The target was an S1 RNA-binding domain-containing protein from Coprobacillaceae.

Target sequence: MEHRVKVGDIIDVTITGIQPYGAFASLPDHSSGLIHISEISDKFVRSVESFVHVGESIRVKVIDIDEVTHQAKLSLKAMHSAKESTKRA

Starting nanobody, numbered sequentially along the chain: QVQLQESGGGLVQAGGSLRLSCAGSGRLSSSYVYAWFRQAPGKEREFVSSISGMWGDIVYRDSVKGRFTIARDNAANAVYLQMNSLKPEDTAVYYCAAVHFPSLLNYWGQGTQVTVSS

Folding the sequences together gives this model.
């Protein structure tokens, strides 16, 4: 994908790092993004590491983009139903 | 590059309050996630709270929810941790951290001691 990603896009991203507050990802347009822990599941998430791993390709929705830096806010929960999420809470 | 400086630690009675401050060497940027961690003697460093600079999303460790509040103040070029209803188990060195996109590096301050007496 050569064009810049935009809010609302559903894309595959590669997890590049994990922190207690979320997972960093590389996007297809070579920009960076964060899946905040509140965006992993509708249910309580004890740890980010239980849901994603560095190097994993994962499908997410772009829910916001900073207009200056083009860094993206990403959501995993927007891609999954609540019943799938409850298995890991 | 970012250099972080914590302040506001000290000795306080249980039930008391402290406000920690974290100032950057340059202007704090919306592209950082700012976080507080703490480390008590003989324990591993643990996450306390974070705020995303761009989106304002906040996370708290469960044991501090309702007692601690994280905030960013762009005018003061600072990130704060307001700590209320302090308990002896909150005793630790508190560290401020920032993650700068796209490097994914954590930048750490030197730490500030918080001691809560019973």
């Amino acid at each position: 994908m050569e064009h810049r990603v935009k809010v609302g896009d559903i894309i595959d991203v590669t997890i590049t790092g994990i922190q207690p507050y979320g997972a960093f990802a590389s996007l297809p347009d070579h920009s960076s993004g964060l899946i905040h822990i509140s965006e992993i599941s509708d249910k309580f998430v004890r740890s980010v590491e239980s849901f994603v791993h560095v190097g994993e390709s994962i499908r997410v929705k772009v829910i916001d983009i900073d207009e200056v830096t083009h860094q993206a806010k990403l959501s995993l929960k927007a891609m999954h139903s609540a019943k799938e999420s409850t298995k890991r809470a | 590059q970012v250099q972080l400086q914590e302040s506001g630690g000290g000795l306080v009675q249980a039930g008391g309050s402290l406000r920690l401050s974290c100032a950057g060497s340059g202007r704090l940027s919306s592209s950082y996630v700012y976080a507080w961690f703490r480390q008590a003697p003989g324990k591993e460093r643990e996450f306390v709270s974070s705020i995303s600079g761009m989106w304002g999303d906040i996370v708290y460790r469960d044991s501090v929810k309702g007692r601690f509040t994280i905030a960013r103040d762009n005018a003061a070029n600072a990130v704060y941790l307001q700590m209320n209803s302090l308990k002896p188990e909150d005793t630790a060195v508190y560290y401020c951290a920032a993650v700068h996109f796209p490097s994914l590096l954590n930048y750490w301050g030197q730490g500030t001691q918080v001691t809560v007496s019973s």

None of these binders was made or assayed; all structures and effects on binding are predictions.

## Round 1: Position 33

In the binder's CDR1, valine 33, which lay against the target's Tyr21, was changed to threonine. The edit was predicted to weaken binding, and the starting design remained the current lead. The variant could not be placed reliably on the target. Threonine is about the size of valine but has a hydroxyl in place of a methyl, so the likely problem was polarity beside the aromatic ring.

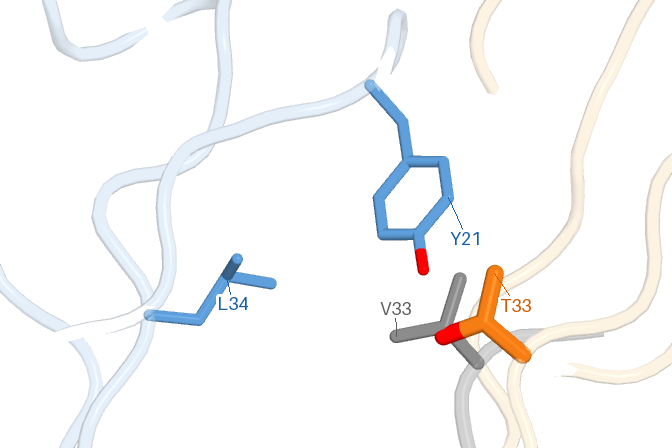
Valine 33 to threonine near Tyr21 and Leu34, with the old side chain in gray, the new one in orange and target residues in blue. Only one of the repeated predictions is pictured each time, with dashes for its possible hydrogen bonds; the description keeps to bonds found in a majority of the models.

## Round 2: Positions 57 and 106

This round combined aspartate 57 to serine in CDR2 with asparagine 106 to glycine in CDR3. Asp57 had formed a salt bridge with the target's Lys73 and rested on His36, while Asn106 had hydrogen-bonded to the target's Gln19. The pair underperformed in silico and was dropped. No trustworthy binding arrangement emerged. Both edits removed polar groups that had partners on the target, and this round alone could not separate their effects.

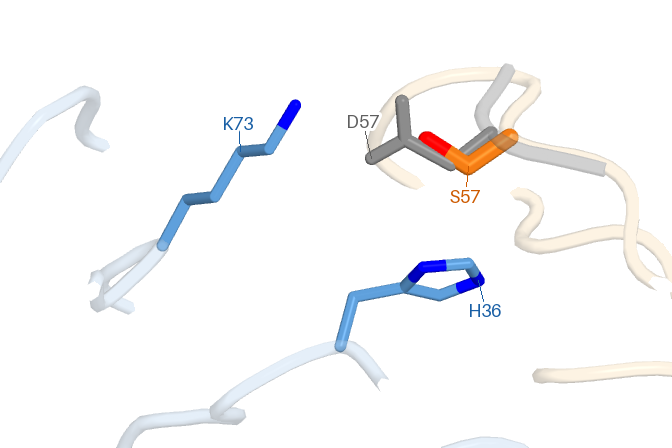
Aspartate 57 to serine, with the target's His36 and Lys73.

## Round 3: Position 54

Methionine 54 in CDR2, which touched the target's Asp66 and Gln71, was changed to histidine. This was computed to be favorable, and the variant became the current lead. His54 stayed against Asp66 but left Gln71, and the neighboring binder residue Trp55 gained contact with the target's Ile65. A polar ring able to donate hydrogen bonds plausibly suited the acidic Asp66 better than methionine did.

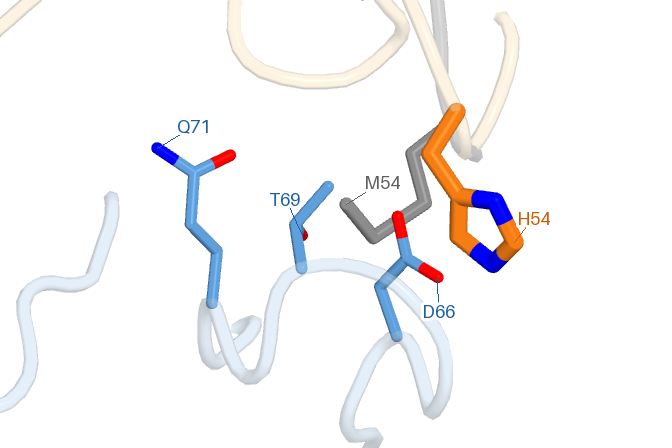
Methionine 54 to histidine, with the target's Asp66, Thr69 and Gln71.

## Round 4: Position 57

Aspartate 57 to serine was tried by itself, at the residue that met the target's Lys73 and His36. Binding was predicted to weaken, so Asp57 stayed. Ser57 still touched His36, but the salt bridge was gone, which probably explained the cost. Unlike round 2, this variant had a credible placement. That hinted at a role for the binder's Asn106, although its edit was never tried alone and His54 had since been added.

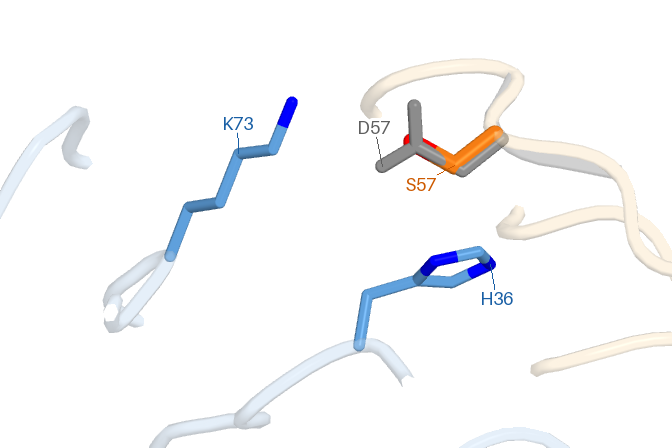
Aspartate 57 to serine as a single edit, beside the target's His36 and Lys73.

## Round 5: Position 57

Next came aspartate 57 to glycine, again at the binder's link to the target's Lys73 and His36. The variant underperformed the current lead by a wide margin in silico and was set aside. Its position on the target was uncertain. Serine had lost the charge, but glycine also left no side chain to rest on His36 and may have loosened CDR2.

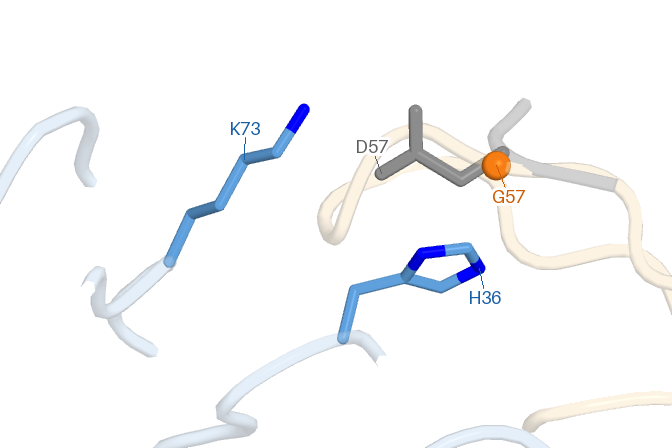
Aspartate 57 to glycine, overlaid on the earlier design's pose, with the target's His36 and Lys73.

## Round 6: Position 101

In CDR3, phenylalanine 101 was changed to methionine. In the current lead, its ring sat against the target's Phe24. The edit was predicted to strengthen binding and was carried forward. Met101 kept Phe24 and also reached the target's Gly33, Leu34 and Gln71. Elsewhere on the binder, Val33 gained contact with Phe24 and Pro102 with Gln71. Fuller coverage of this patch of target strands was the likely benefit.

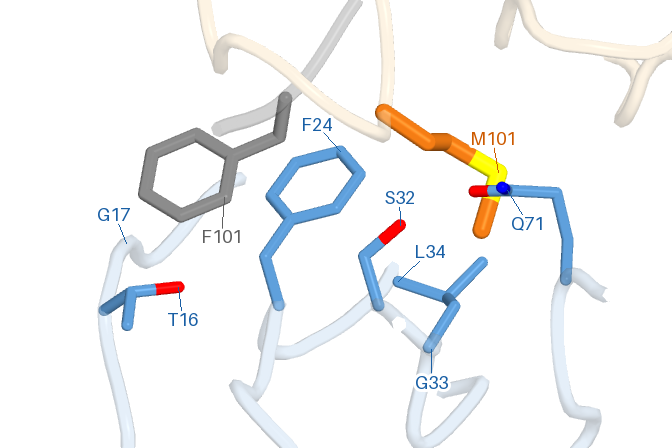
Phenylalanine 101 to methionine, with target residues including Phe24, Gly33, Leu34 and Gln71.

## Round 7: Positions 30 and 102

Serine 30 to arginine in CDR1 was paired with proline 102 to aspartate in CDR3. Ser30 had hydrogen-bonded to the target's Asp66, and Pro102 had leaned on Gln71. Together the edits outperformed the current lead in silico, and both were kept.

Arg30 formed a salt bridge with Asp66 and lay along the target's Val68 and Thr69. Asp102 hydrogen-bonded to the target's Ser32 and Gln71, which a proline side chain cannot do. The binder's His54 lost a hydrogen bond to Asp66 that it had by then acquired. Either new residue could have supplied the gain.

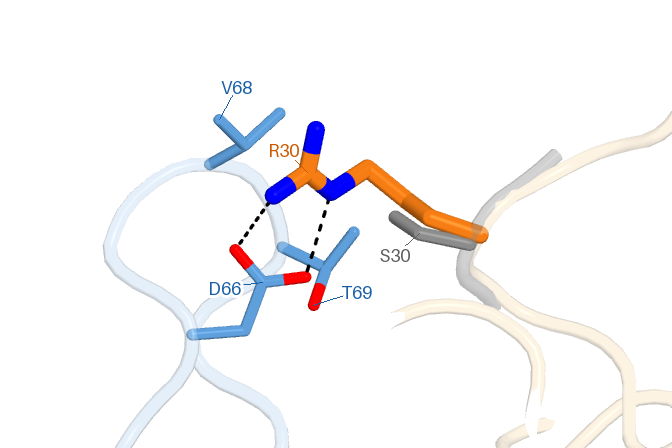
Serine 30 to arginine, with the target's Asp66, Val68 and Thr69.

## Round 8: Position 99

Valine 99, a CDR3 residue resting on the target's Phe24, was changed to tyrosine. This was computed to be strongly unfavorable, and valine was retained. Tyr99 still met Phe24 and extended to the target's Gln19. The added contact did not mean a better fit: the large ring probably crowded a space suited to a small side chain.

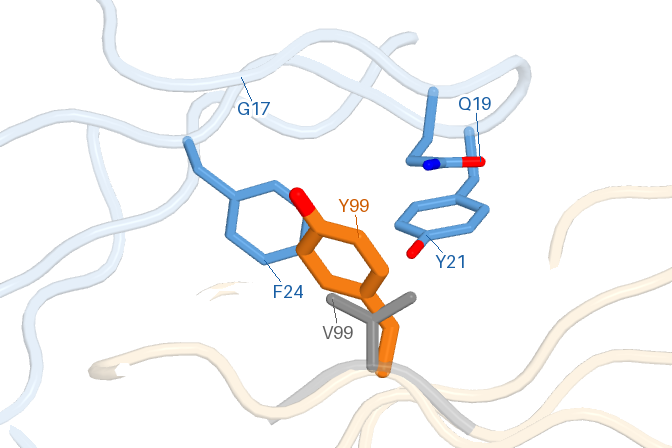
Valine 99 to tyrosine, with the target's Gly17, Gln19, Tyr21 and Phe24.

## Round 9: Position 101

Methionine 101 to tyrosine altered the CDR3 residue covering the target's Phe24, Gly33, Leu34 and Gln71. Predicted binding was essentially unchanged, and Met101 stayed. Tyr101 covered the same residues, while the binder's Trp55 lost contact with Gln71. Coverage therefore seemed to matter more than whether the side chain was aromatic, since tyrosine matched methionine where phenylalanine had fallen short.

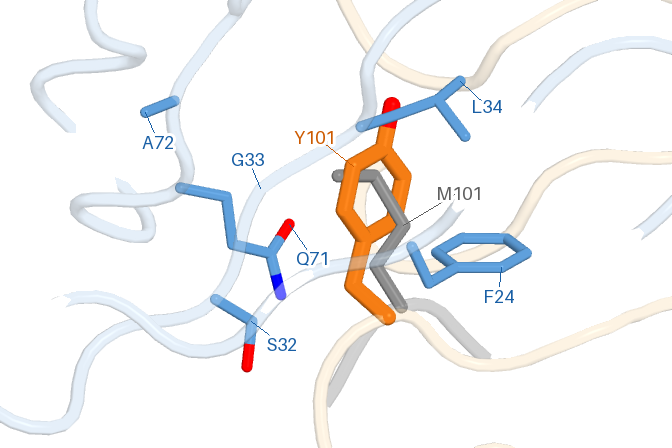
Methionine 101 to tyrosine, with target residues including Phe24, Gly33, Leu34 and Gln71.

## Round 10: Position 58

Isoleucine 58 in CDR2, which only grazed the target's His36, was changed to threonine. The edit was computed to be neutral and was not adopted. Thr58 was just as marginal a neighbor of His36, so its greater polarity probably had little to act on.

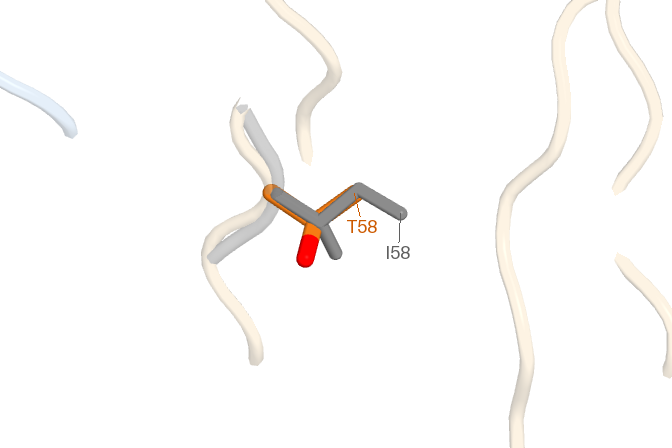
Isoleucine 58 to threonine, with no target residue near enough to be drawn.

## Round 11: Position 31

In CDR1, serine 31, hydrogen-bonded to the target's Gln71, was changed to asparagine. The variant performed on a par with the current lead in silico, and serine stayed. Asn31 merely brushed the target's Thr69 and Gln71, and the binder's Met101 lost contact with Leu34. The serine's hydrogen bond apparently contributed little, perhaps because water could replace it.

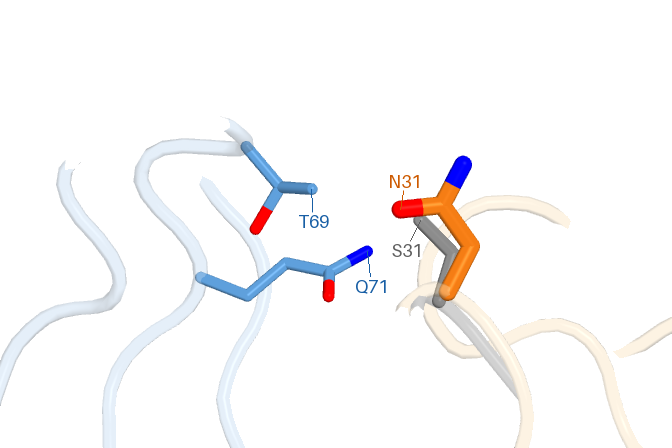
Serine 31 to asparagine, with the target's Thr69 and Gln71.

## Round 12: Position 99

Valine 99 to isoleucine lengthened the CDR3 side chain that touched the target's Phe24. It was predicted to weaken binding and was discarded. Ile99 kept that contact, but the binder's framework residue Phe37 came away from the target's Pro20. Together with round 8, this suggested a tight size limit, with one extra carbon costing something and a whole ring much more.

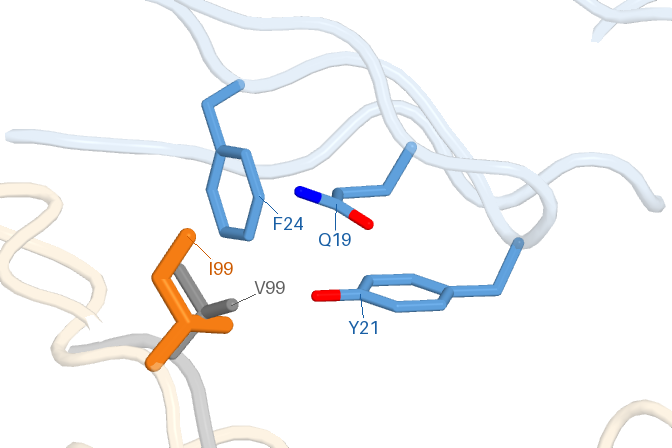
Valine 99 to isoleucine, with the target's Gln19, Tyr21 and Phe24.

## Round 13: Position 104

Leucine 104 in CDR3, which lay on the target's Thr16 and Phe24, was changed to arginine. The result was computed to be unfavorable, leaving the current lead in place. Arg104 kept both contacts and added hydrogen bonds to the side chain and backbone of Thr16, while the binder's Met101 lost touch with the target's Leu34. The new bonds may not have repaid the cost of drawing a charge out of water beside Phe24.

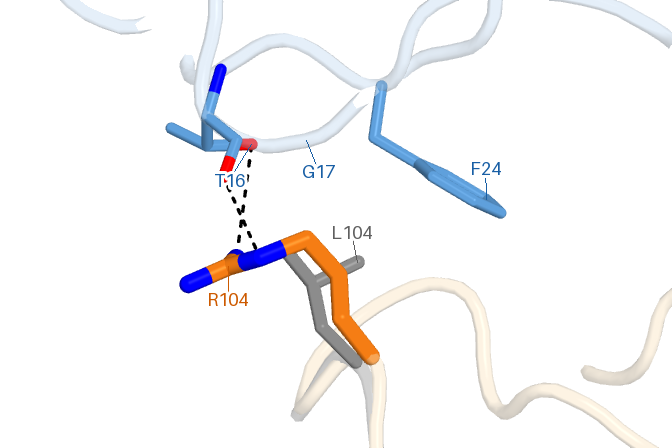
Leucine 104 to arginine, with the target's Thr16, Gly17 and Phe24.

## Round 14: Position 50

Serine 50 in CDR2, set against the target's Tyr21, was changed to valine. Binding was predicted to weaken sharply, so serine was kept. Val50 still touched Tyr21, but farther away the binder's Arg30 lost the target's Thr69, and Trp55 lost Asp66. The branched side chain may have been too bulky here, shifting the binder enough to disturb distant contacts.

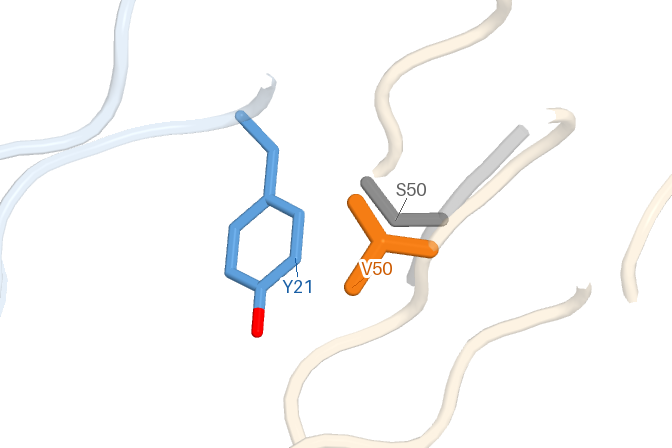
Serine 50 to valine, beside the target's Tyr21.

## Round 15: Position 58

Isoleucine 58 to leucine reshaped the CDR2 side chain that skimmed the target's His36. In silico it made no real difference, and isoleucine remained. Leu58 had the same faint contact. With threonine also neutral, this position appeared to contribute little to the interface.

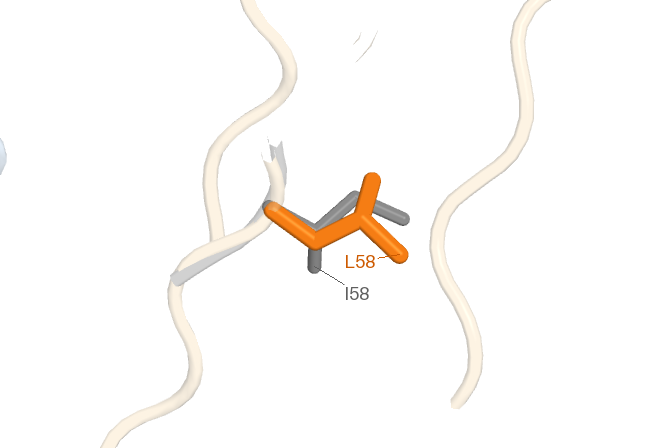
Isoleucine 58 to leucine, with no target residue within drawing range.

## Round 16: Position 52

Serine 52 in CDR2, which had no consistent contact with the target, was changed to threonine. The variant outperformed the current lead in silico and replaced it. Thr52 came only lightly against the target's Leu34 and His36. Its extra methyl may have filled a small gap or steadied the loop, but such faint contacts did not fully explain the gain.

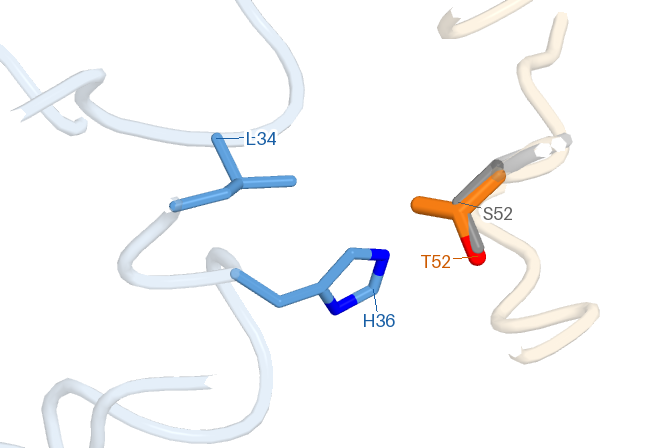
Serine 52 to threonine, with the target's Leu34 and His36.

## Round 17: Position 55

Tryptophan 55 in CDR2 was changed to phenylalanine. Its indole had hydrogen-bonded to the target's Asp64 and spread over Asp64, Ile65, Asp66, Gln71, Ala72 and Lys73. The computed effect was negligible, and Trp55 stayed. Phe55 gave up the hydrogen bond and Gln71 but covered the rest, suggesting that a flat aromatic face across these strands was the main requirement.

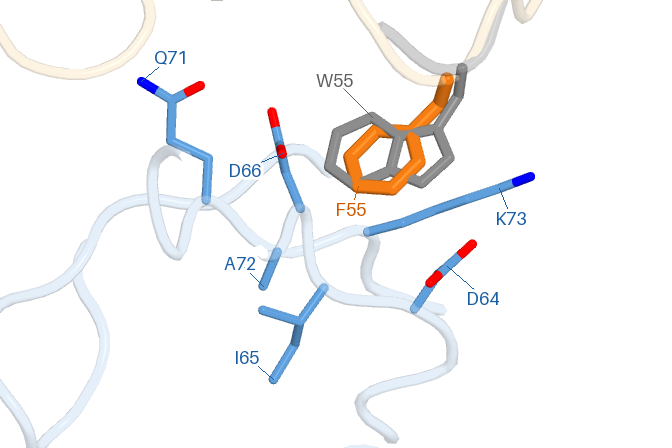
Tryptophan 55 to phenylalanine, with the target's Asp64 to Asp66 and Gln71 to Lys73.

## Round 18: Position 30

Arginine 30 to serine restored the original CDR1 residue in place of one that salt-bridged to the target's Asp66 and touched Val68 and Thr69. Predicted binding held about level, and the current lead kept Arg30. Ser30 only grazed the target's Asp66, Thr69 and Gln71, but the binder's His54 regained its hydrogen bond to Asp66, possibly compensating. This pointed to Asp102 as the likelier source of the gain in round 7, although Thr52 had been added in between.

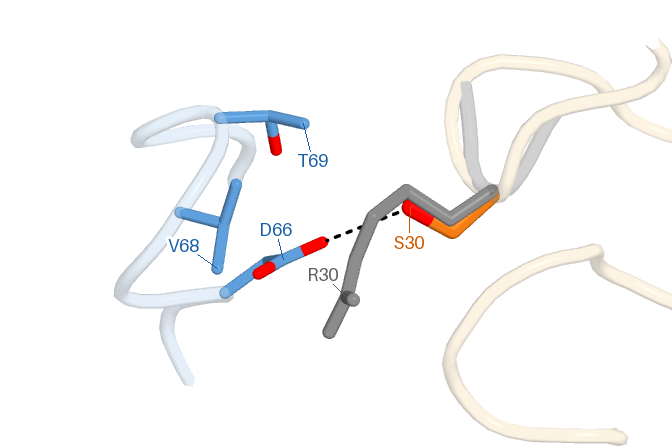
Arginine 30 to serine, with the target's Asp66, Val68 and Thr69.

## The resulting design

The best design overall came from round 16. It carried serine 30 to arginine, serine 52 to threonine, methionine 54 to histidine, phenylalanine 101 to methionine and proline 102 to aspartate. It far outperformed the starting design in silico, and its interface was modelled with confidence.

Final sequence: QVQLQESGGGLVQAGGSLRLSCAGSGRLSRSYVYAWFRQAPGKEREFVSSITGHWGDIVYRDSVKGRFTIARDNAANAVYLQMNSLKPEDTAVYYCAAVHMDSLLNYWGQGTQVTVSS

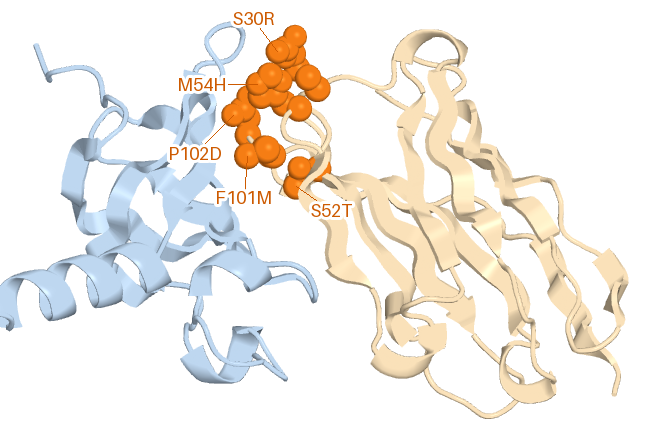
The whole final complex, with the target in pale blue, the binder in pale orange and side chains that differ from the start as orange spheres.

## What the predictions favored

Around the target's Pro20, Tyr21 and Phe24, the predictions favored a snug, mostly nonpolar surface: valine at binder positions 33 and 99, a small serine at 50, leucine at 104, and methionine or tyrosine at 101. The binder's Phe37, Phe47 and Val59 also lined this region but were never varied.

Across the target's more polar residues, they favored aspartate at binder position 57 for Lys73, histidine at 54 beside Asp66, an aromatic ring at 55, and probably aspartate at 102 for Ser32 and Gln71. Threonine was preferred to serine at 52, while positions 30, 31 and 58 tolerated the alternatives tried.

The changes to avoid were extra bulk at binder positions 50 and 99, polarity at 33, a positive charge at 104, and loss of the acid at 57. Added contacts were no guarantee of stronger predicted binding when the side chain suited its surroundings poorly.